Single and paired changes in a nanobody modelled against a RelE toxin

The target was the addiction module toxin RelE from an unclassified member of the Acidobacteriota, possibly represented by just one domain. Its site combined a face of β-strands, the adjoining loops and a helical stretch near the C-terminus. The binder was a nanobody (VHH) of 119 residues. None of the designs was made or assayed, so all structures and effects on binding described here are predictions.

Target sequence: MHVVSHKAIRIFCREHPDASNGLNRWYKVAKRATWASFVEVKQSCNTADFVAPYIVFDVGGNQYRLIAEINFRRQVLFIRSIMTHKEYGKGAWKS

Starting nanobody: EVQLVESGGGLVQPGGSLRLSCAASGFTLSNYFMSWVRQAPGKGLEWVSYIIGSRGTTNYADSVKGRFTISRDNSKNTLYLQMNSLRAEDTASYYCARRKFFSNDYDVWGQGTLVTVSS

Structure prediction before any mutation:
Amino acid sequence: MHVVSHKAIRIFCREHPDASNGLNRWYKVAKRATWASFVEVKQSCNTADFVAPYIVFDVGGNQYRLIAEINFRRQVLFIRSIMTHKEYGKGAWKS
Amino acid sequence: EVQLVESGGGLVQPGGSLRLSCAASGFTLSNYFMSWVRQAPGKGLEWVSYIIGSRGTTNYADSVKGRFTISRDNSKNTLYLQMNSLRAEDTASYYCARRKFFSNDYDVWGQGTLVTVSS
């Protein structure tokens, strides 16, 4: 899929160097993927979660969450936010 | 059209148990960030528990952890709160609410159900 954007990953990894391996692995999988539905996303990433209208990925084991919006028809994935597991549980991030 | 309706509140003795229900209509519970929130008489709102998304990830406030359990039945589109080992400080109106994904705000509320813990 076309992932928008790798810059969000680079910025987050600068602040969280331990996330780098997990996020770069996720990026490689997402970039090569041709997911047509959330069911296919779960086949590739079995811990992925649907929280309308977003798909939430576990990254770096259970340490980080990547919040994405996917246009399956256009094959575009928008990275909306990357955060720690603790921040995700609080729900107080981007409005 | 989008509604949440709580039931199951009442009077219970300390150490007792209650199960609250929240029937949802107009949306699929398992696609959302759902919470139980309570308000003690004369106090502000206190978050109690949440369940998130199709995966069903849960968490609890420290004050209820180990005593309360959030669950849902997706076939009935109904959210539950099992409350065990109830204490006087659990006396409150209990609300189920749908959280906005990127905020601490809730965009759908039930009318609430009163729980009174009294000896």

Residues are numbered sequentially along each chain, without an antibody numbering scheme. Every change was made in the nanobody and judged against the baseline, the best design up to that point.

Trial 1. Gly53Ile, in CDR2, was predicted to impair binding and was discarded. The glycine had lain at the edge of contact with target Asp49, Phe50 and Val51, and the variant could not be placed reliably. A branched side chain may not have fitted so close to this strand.

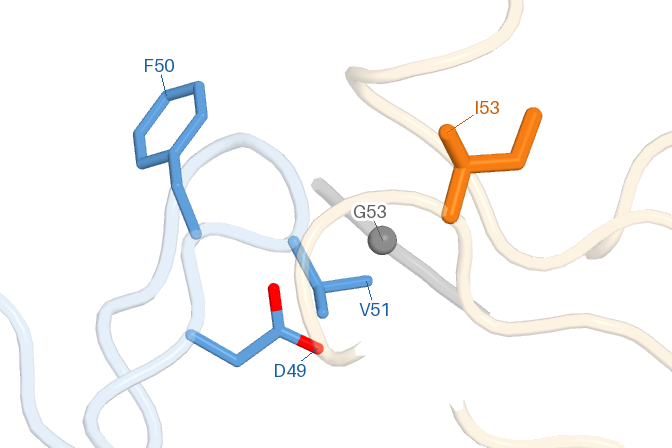
Gly53Ile laid onto the earlier design's pose near target Asp49, Phe50 and Val51, with the old side chain in gray, the new one in orange and target residues in blue. Here and below, any dashes link polar atoms that lie close in one sampled model; a bond that most other predictions lack is treated as absent in the text.

Trial 2. For Phe101Arg, in CDR3, the predicted effect was negative, and the baseline stood. The phenylalanine had rested against target Val51, Tyr54, Val56, Ile67 and Trp93. Arginine gave no dependable model of the complex, plausibly because burying a charge in this hydrophobic patch is costly.

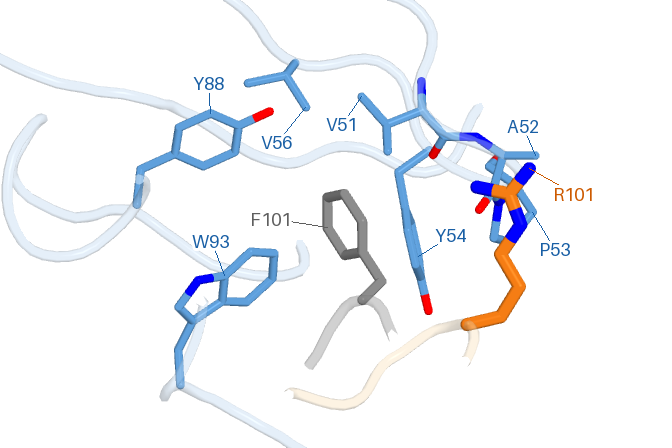
Phe101Arg superimposed on the earlier design's pose, with target Val51, Tyr54, Val56, Tyr88 and Trp93.

Trial 3. Arg99Lys, in CDR3, left predicted binding about the same and was not adopted. Arginine had grazed target Gly89, Lys90 and Gly91, while lysine grazed Ala92 and Trp93. The exchange preserved the charge at a position that was then peripheral.

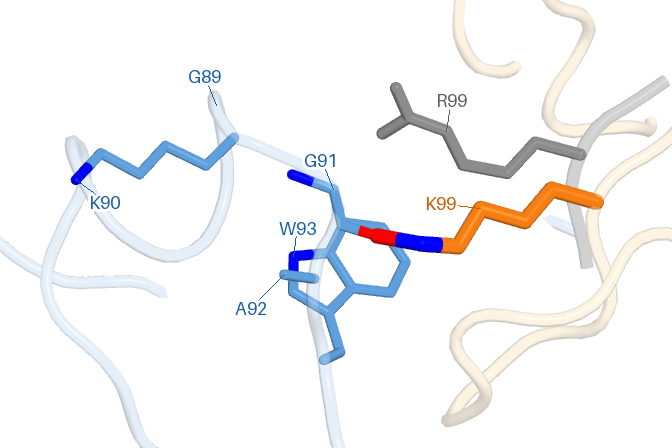
Arg99Lys beside the target segment from Gly89 to Trp93.

Trial 4. Phe33Val/Phe102Tyr, in CDR1 and CDR3, brought a predicted loss and was dropped. Binder Phe33 had only brushed target Val51, Tyr88 and Gly89, whereas binder Phe102 had packed against Tyr54, Ile67 and Ser81. The variant's placement was uncertain, and the effects of removing one ring and adding a hydroxyl to the other could not be separated.

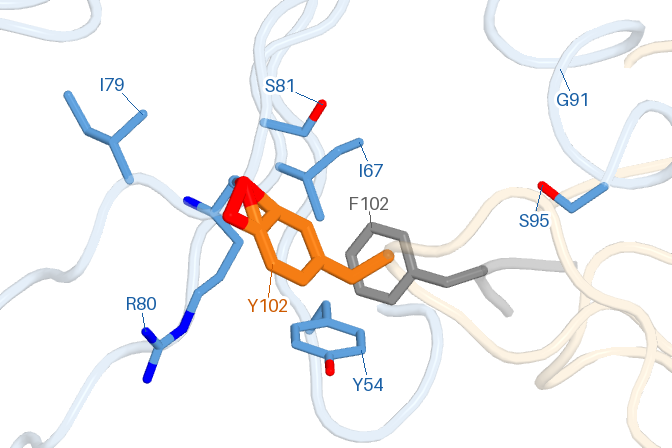
The Phe102Tyr change, with target Tyr54, Ile67, Arg80 and Ser81.

Trial 5. Phe33Trp was predicted to diminish binding and was set aside. The light contacts of the phenylalanine with target Val51, Tyr88 and Gly89 gave way to an unreliable model. The larger indole may have lacked room, although the contacts did not establish this.

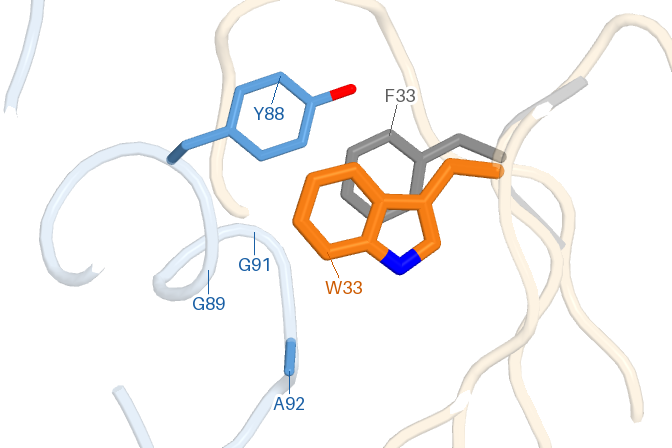
Phe33Trp near target Tyr88, Gly89, Gly91 and Ala92.

Trial 6. Ser54Gly/Phe101Leu, in CDR2 and CDR3, brought a predicted gain and became the baseline. Binder Gly54 kept a backbone hydrogen bond to target Asp49 but lacked the serine's side-chain bond to Asp49 and its backbone bond with Phe50. Binder Leu101 still lay against target Tyr54 and Ile67, and met Tyr88 in place of Val51, Val56 and Trp93. A more flexible loop or a better-fitting hydrophobic side chain could have helped, but this trial did not distinguish them.

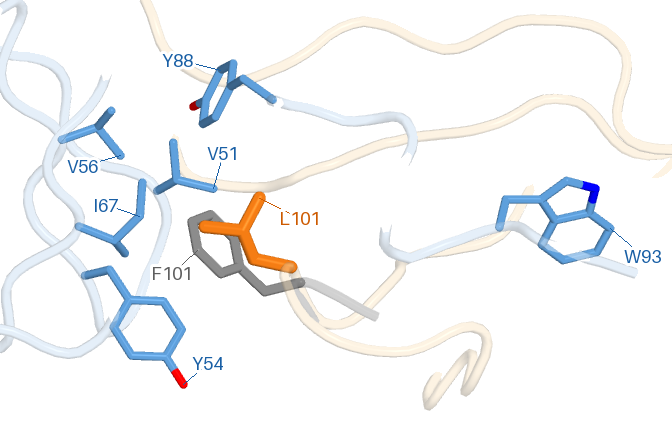
The Phe101Leu change among target Val51, Tyr54, Val56, Ile67, Tyr88 and Trp93.

Trial 7. Arg55Leu, in CDR2, caused a large predicted loss and was rejected. Despite lying near the like charge of target Arg65, the arginine had formed a salt bridge with Asp58, hydrogen-bonded to the Thr47 backbone and packed against Thr47 and Asp49. Leucine can supply neither the charge nor the side-chain hydrogen bond, which probably explains why no convincing complex emerged.

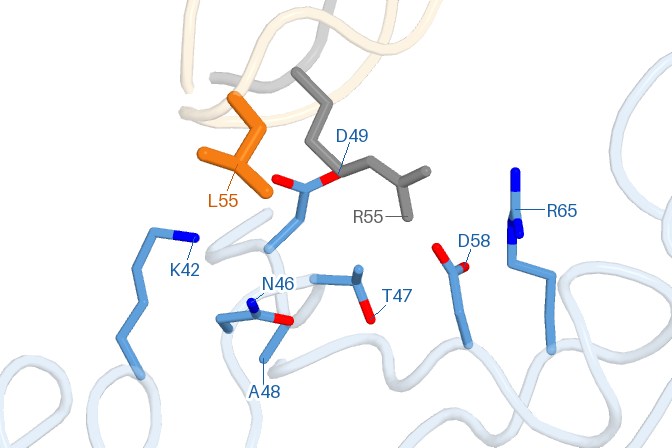
Arg55Leu with target Thr47, Asp49, Asp58 and Arg65.

Trial 8. The predicted effect of Leu101Phe/Asn104Phe, both in CDR3, was negative, and neither was kept. Binder Leu101 had contacted target Tyr54, Ile67 and Tyr88, and binder Asn104 had touched Ala92 and hydrogen-bonded to its backbone. The variant had no well-defined placement. Either the added bulk or the removal of the amide could have been responsible.

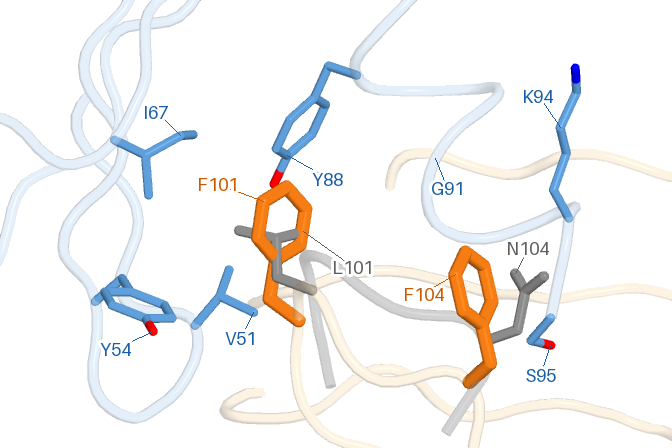
Leu101Phe/Asn104Phe with target Val51, Tyr54, Ile67, Tyr88 and Gly91.

Trial 9. Tyr50Asp, in CDR2, was predicted to impair binding severely, leaving the baseline in place. The tyrosine had leaned on target Gly89, and the variant could not be positioned with confidence. A carboxylate may have been poorly tolerated near the backbone carbonyls of this segment.

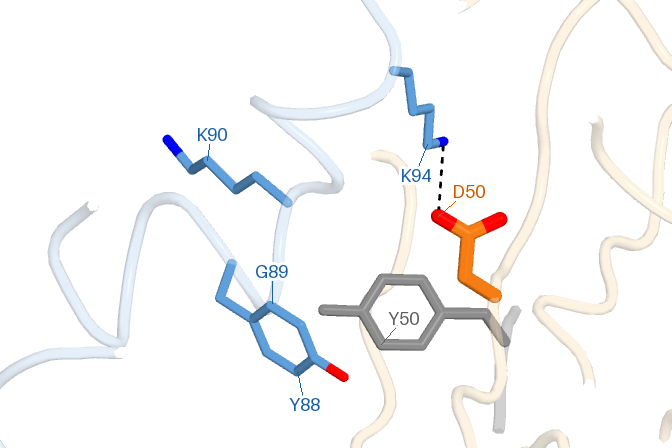
Tyr50Asp near target Tyr88, Gly89, Lys90 and Lys94.

Trial 10. Tyr32Trp, in CDR1, was predicted to improve binding and was carried forward. Both rings packed against target Ala52, but the surroundings changed. Binder Lys100 now contacted target Ala52 and Pro53, and binder Leu101 formed a backbone hydrogen bond with Ala52, while binder Tyr50 stopped packing against target Gly89. The larger ring may have helped seat CDR3 on the target loop.

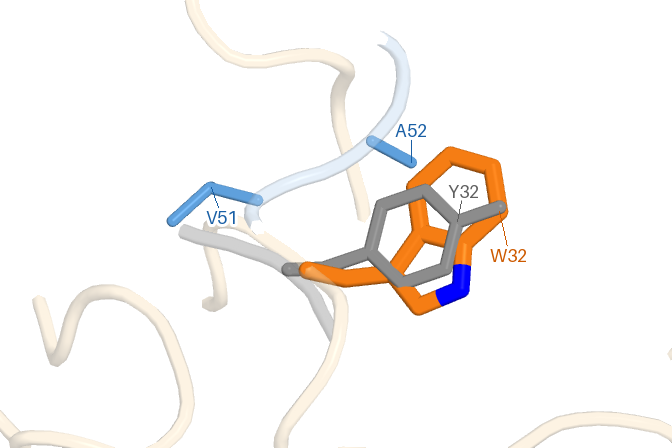
Tyr32Trp beside target Val51 and Ala52.

Trial 11. Gly54Thr produced a large predicted loss and was not retained. The glycine backbone had hydrogen-bonded to target Asp49, whereas threonine yielded no trustworthy complex. Since the smaller serine had been accommodated earlier, β-branching may have crowded or strained this part of CDR2.

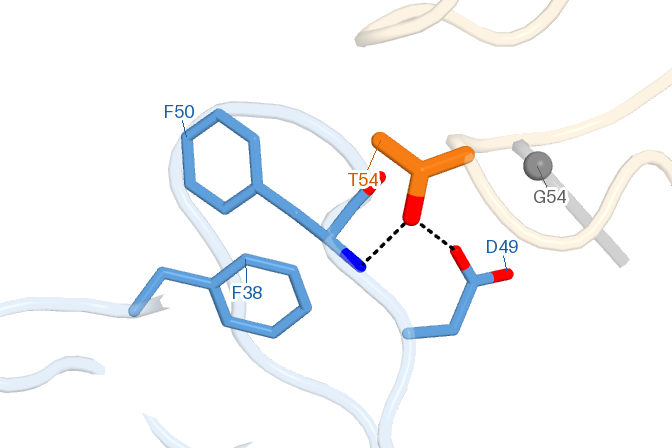
Gly54Thr with target Phe38, Asp49 and Phe50.

Trial 12. Asn31Phe, in CDR1, was predicted to boost binding and joined the baseline. Like the asparagine, the phenylalanine packed against target Phe50 and shared a backbone hydrogen bond with Ala52. The partners were unchanged, so the gain may have come from giving Phe50 an aromatic neighbor in place of a polar amide.

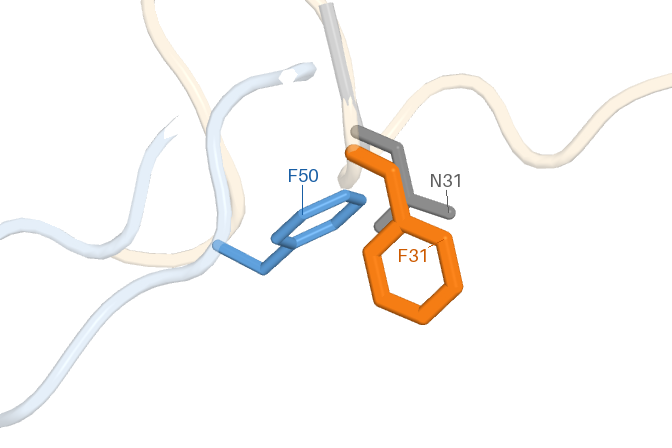
Asn31Phe next to target Phe50.

Trial 13. For Leu101Ile, the predicted effect was strongly negative, and leucine stayed. Isoleucine retained the packing against target Val51, Tyr54 and Tyr88 but lost the backbone hydrogen bond with Ala52. Binder Lys100 also left target Ala52 and Pro53. Branching closer to the main chain may have displaced this stretch of CDR3.

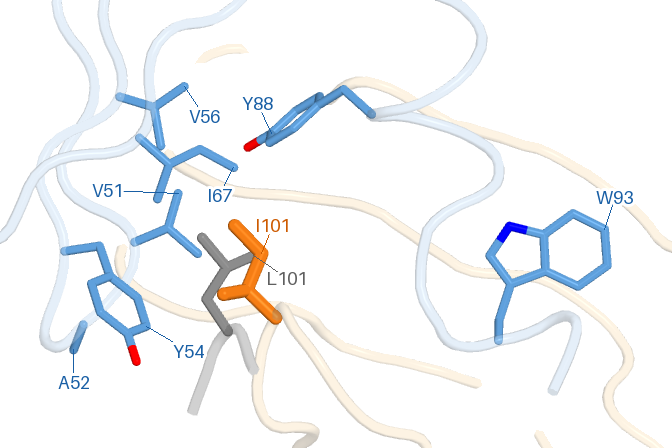
Leu101Ile among target Val51, Ala52, Tyr54 and Tyr88.

Trial 14. Leu101Phe was predicted to diminish binding greatly and was discarded. The ring kept target Val51 and Tyr54 and reached Val56, Ile67 and Trp93 instead of Tyr88. Binder Tyr50 gained contact with target Gly89 and Lys90, and binder Phe102 with Arg80. However, the backbone bond to target Ala52 and the packing of binder Lys100 again disappeared, suggesting that wider contact could not replace a close fit to that loop.

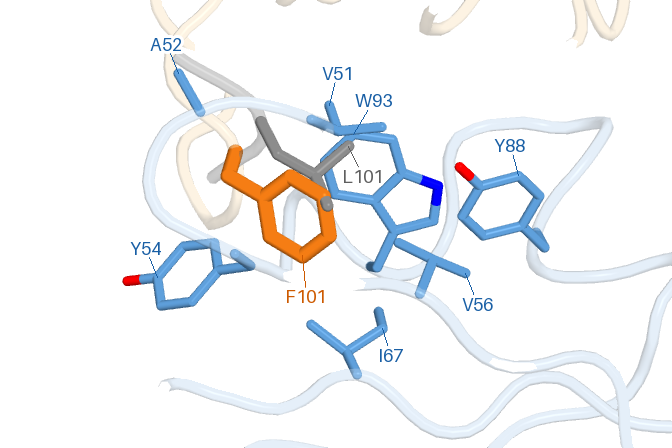
Leu101Phe among target Val51, Ala52, Tyr54, Val56, Ile67 and Trp93.

Trial 15. Tyr50Gly gave a predicted gain and was taken into the baseline. The tyrosine had by then been hydrogen-bonding to the backbone of target Gly89 and Gly91, whereas glycine only skimmed Trp93. Binder Trp47, in the framework, and Asn59 now packed against target Trp93, and binder Arg99 hydrogen-bonded to the Ala92 backbone. Binder Ile52 and Thr57 left target Tyr88, and binder Phe102 left Trp93. Removing the ring apparently opened a recess for the target tryptophan, without the charge that aspartate had introduced.

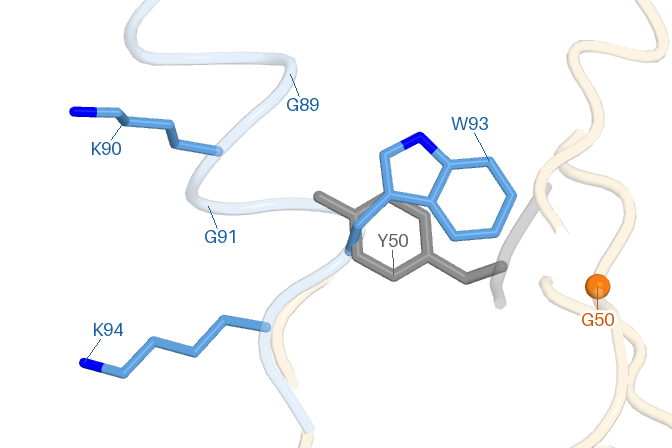
Tyr50Gly with target Gly89, Gly91 and Trp93.

Trial 16. Phe102Ser was predicted to impair binding sharply and was rejected. The phenylalanine had covered target Tyr54, Ile67, Tyr88, Gly91 and Ala92. Serine hydrogen-bonded to Tyr54 and touched Trp93, but the nanobody shifted, and its Phe33, Trp47 and Ile52 all lost contact with that tryptophan. A small polar group seemed unable to stand in for the broad hydrophobic ring.

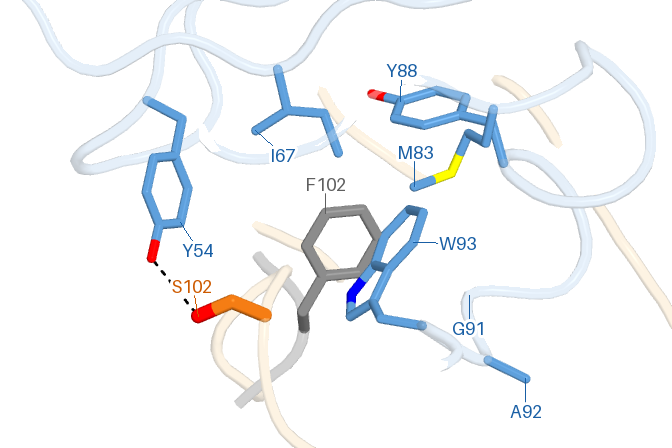
Phe102Ser with target Tyr54, Ile67, Tyr88, Gly91, Ala92 and Trp93.

Trial 17. Leu101Tyr led to a large predicted loss, so the baseline held. Tyrosine reached target Ile67, Met83 and Gly91 and hydrogen-bonded to the Tyr88 backbone, but gave up Val51, Ala92 and the backbone bond with Ala52. Binder Lys100 also left target Ala52, and binder Phe33 and Ile52 left Trp93. As with phenylalanine, the ring appeared to draw CDR3 off the target loop.

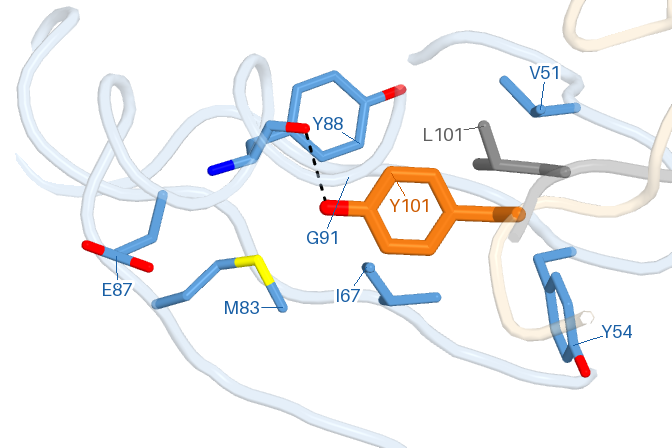
Leu101Tyr with target Val51, Tyr54, Ile67, Met83, Tyr88 and Gly91.

Trial 18. Trp32Leu/Phe33Thr had a strongly negative predicted effect and was not kept. The two CDR1 rings had packed against target Ala52 and Trp93, respectively, while their smaller replacements only grazed Ala52 and Val51. Binder Lys100 lost target Ala52 and Pro53, and binder Ile52 lost Trp93. New hydrogen bonds from binder Gly54 and Asn59 to the target backbone evidently did not compensate, though neither change could be singled out.

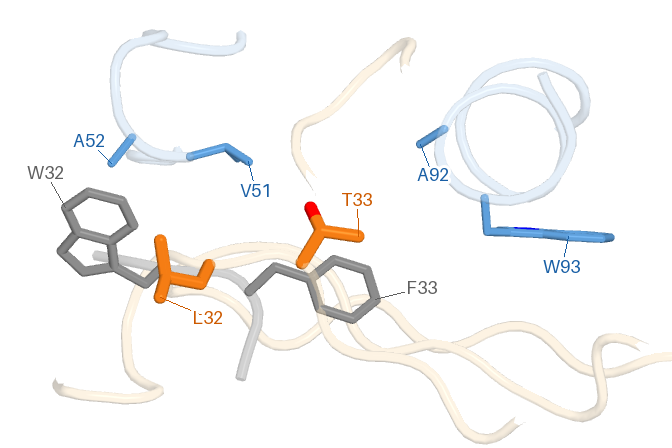
Trp32Leu/Phe33Thr with target Val51, Ala52, Ala92 and Trp93.

The best design overall came from trial 15 and carried Asn31Phe/Tyr32Trp/Tyr50Gly/Ser54Gly/Phe101Leu. It showed a large predicted gain over the starting nanobody, and its interface was modelled with confidence.

Final nanobody: EVQLVESGGGLVQPGGSLRLSCAASGFTLSFWFMSWVRQAPGKGLEWVSGIIGGRGTTNYADSVKGRFTISRDNSKNTLYLQMNSLRAEDTASYYCARRKLFSNDYDVWGQGTLVTVSS

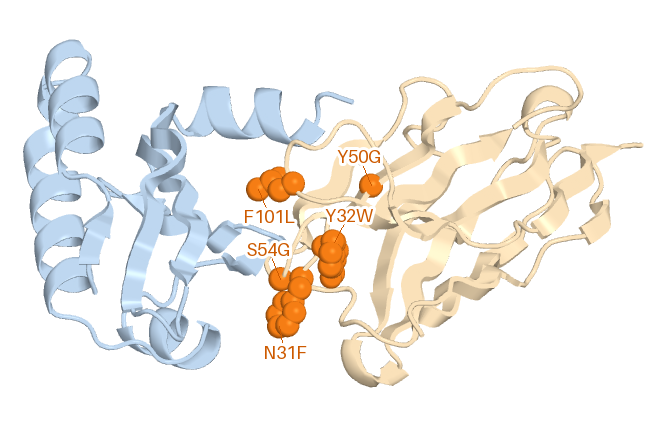
The final complex, with the target in pale blue, the nanobody in pale orange and side chains that differ from the start as orange spheres.

Taken together, the predictions favored a binder that lay closely along target Phe50 to Pro53, with aromatic residues at binder positions 31 and 32 and backbone hydrogen bonds from positions 31 and 101 to target Ala52. For the hydrophobic surface around target Tyr54, Ile67 and Tyr88, they favored leucine at binder position 101 and phenylalanine at 102. Target Trp93 was best received by leaving binder position 50 as glycine, with Phe33, Trp47, Ile52 and Asn59 packing around the tryptophan. At the polar edge, they favored binder Arg55 paired with target Asp58, and glycines at binder positions 53 and 54 beside target Asp49.

The predictions disfavored β-branched residues at binder positions 53, 54 and 101, an aromatic ring or arginine at 101, aspartate at 50, leucine at 55, serine at 102 and tryptophan at 33, as well as shrinking positions 32 and 33 together. New contacts elsewhere did not make up for losing the close fit to target Ala52 or the packing around Trp93.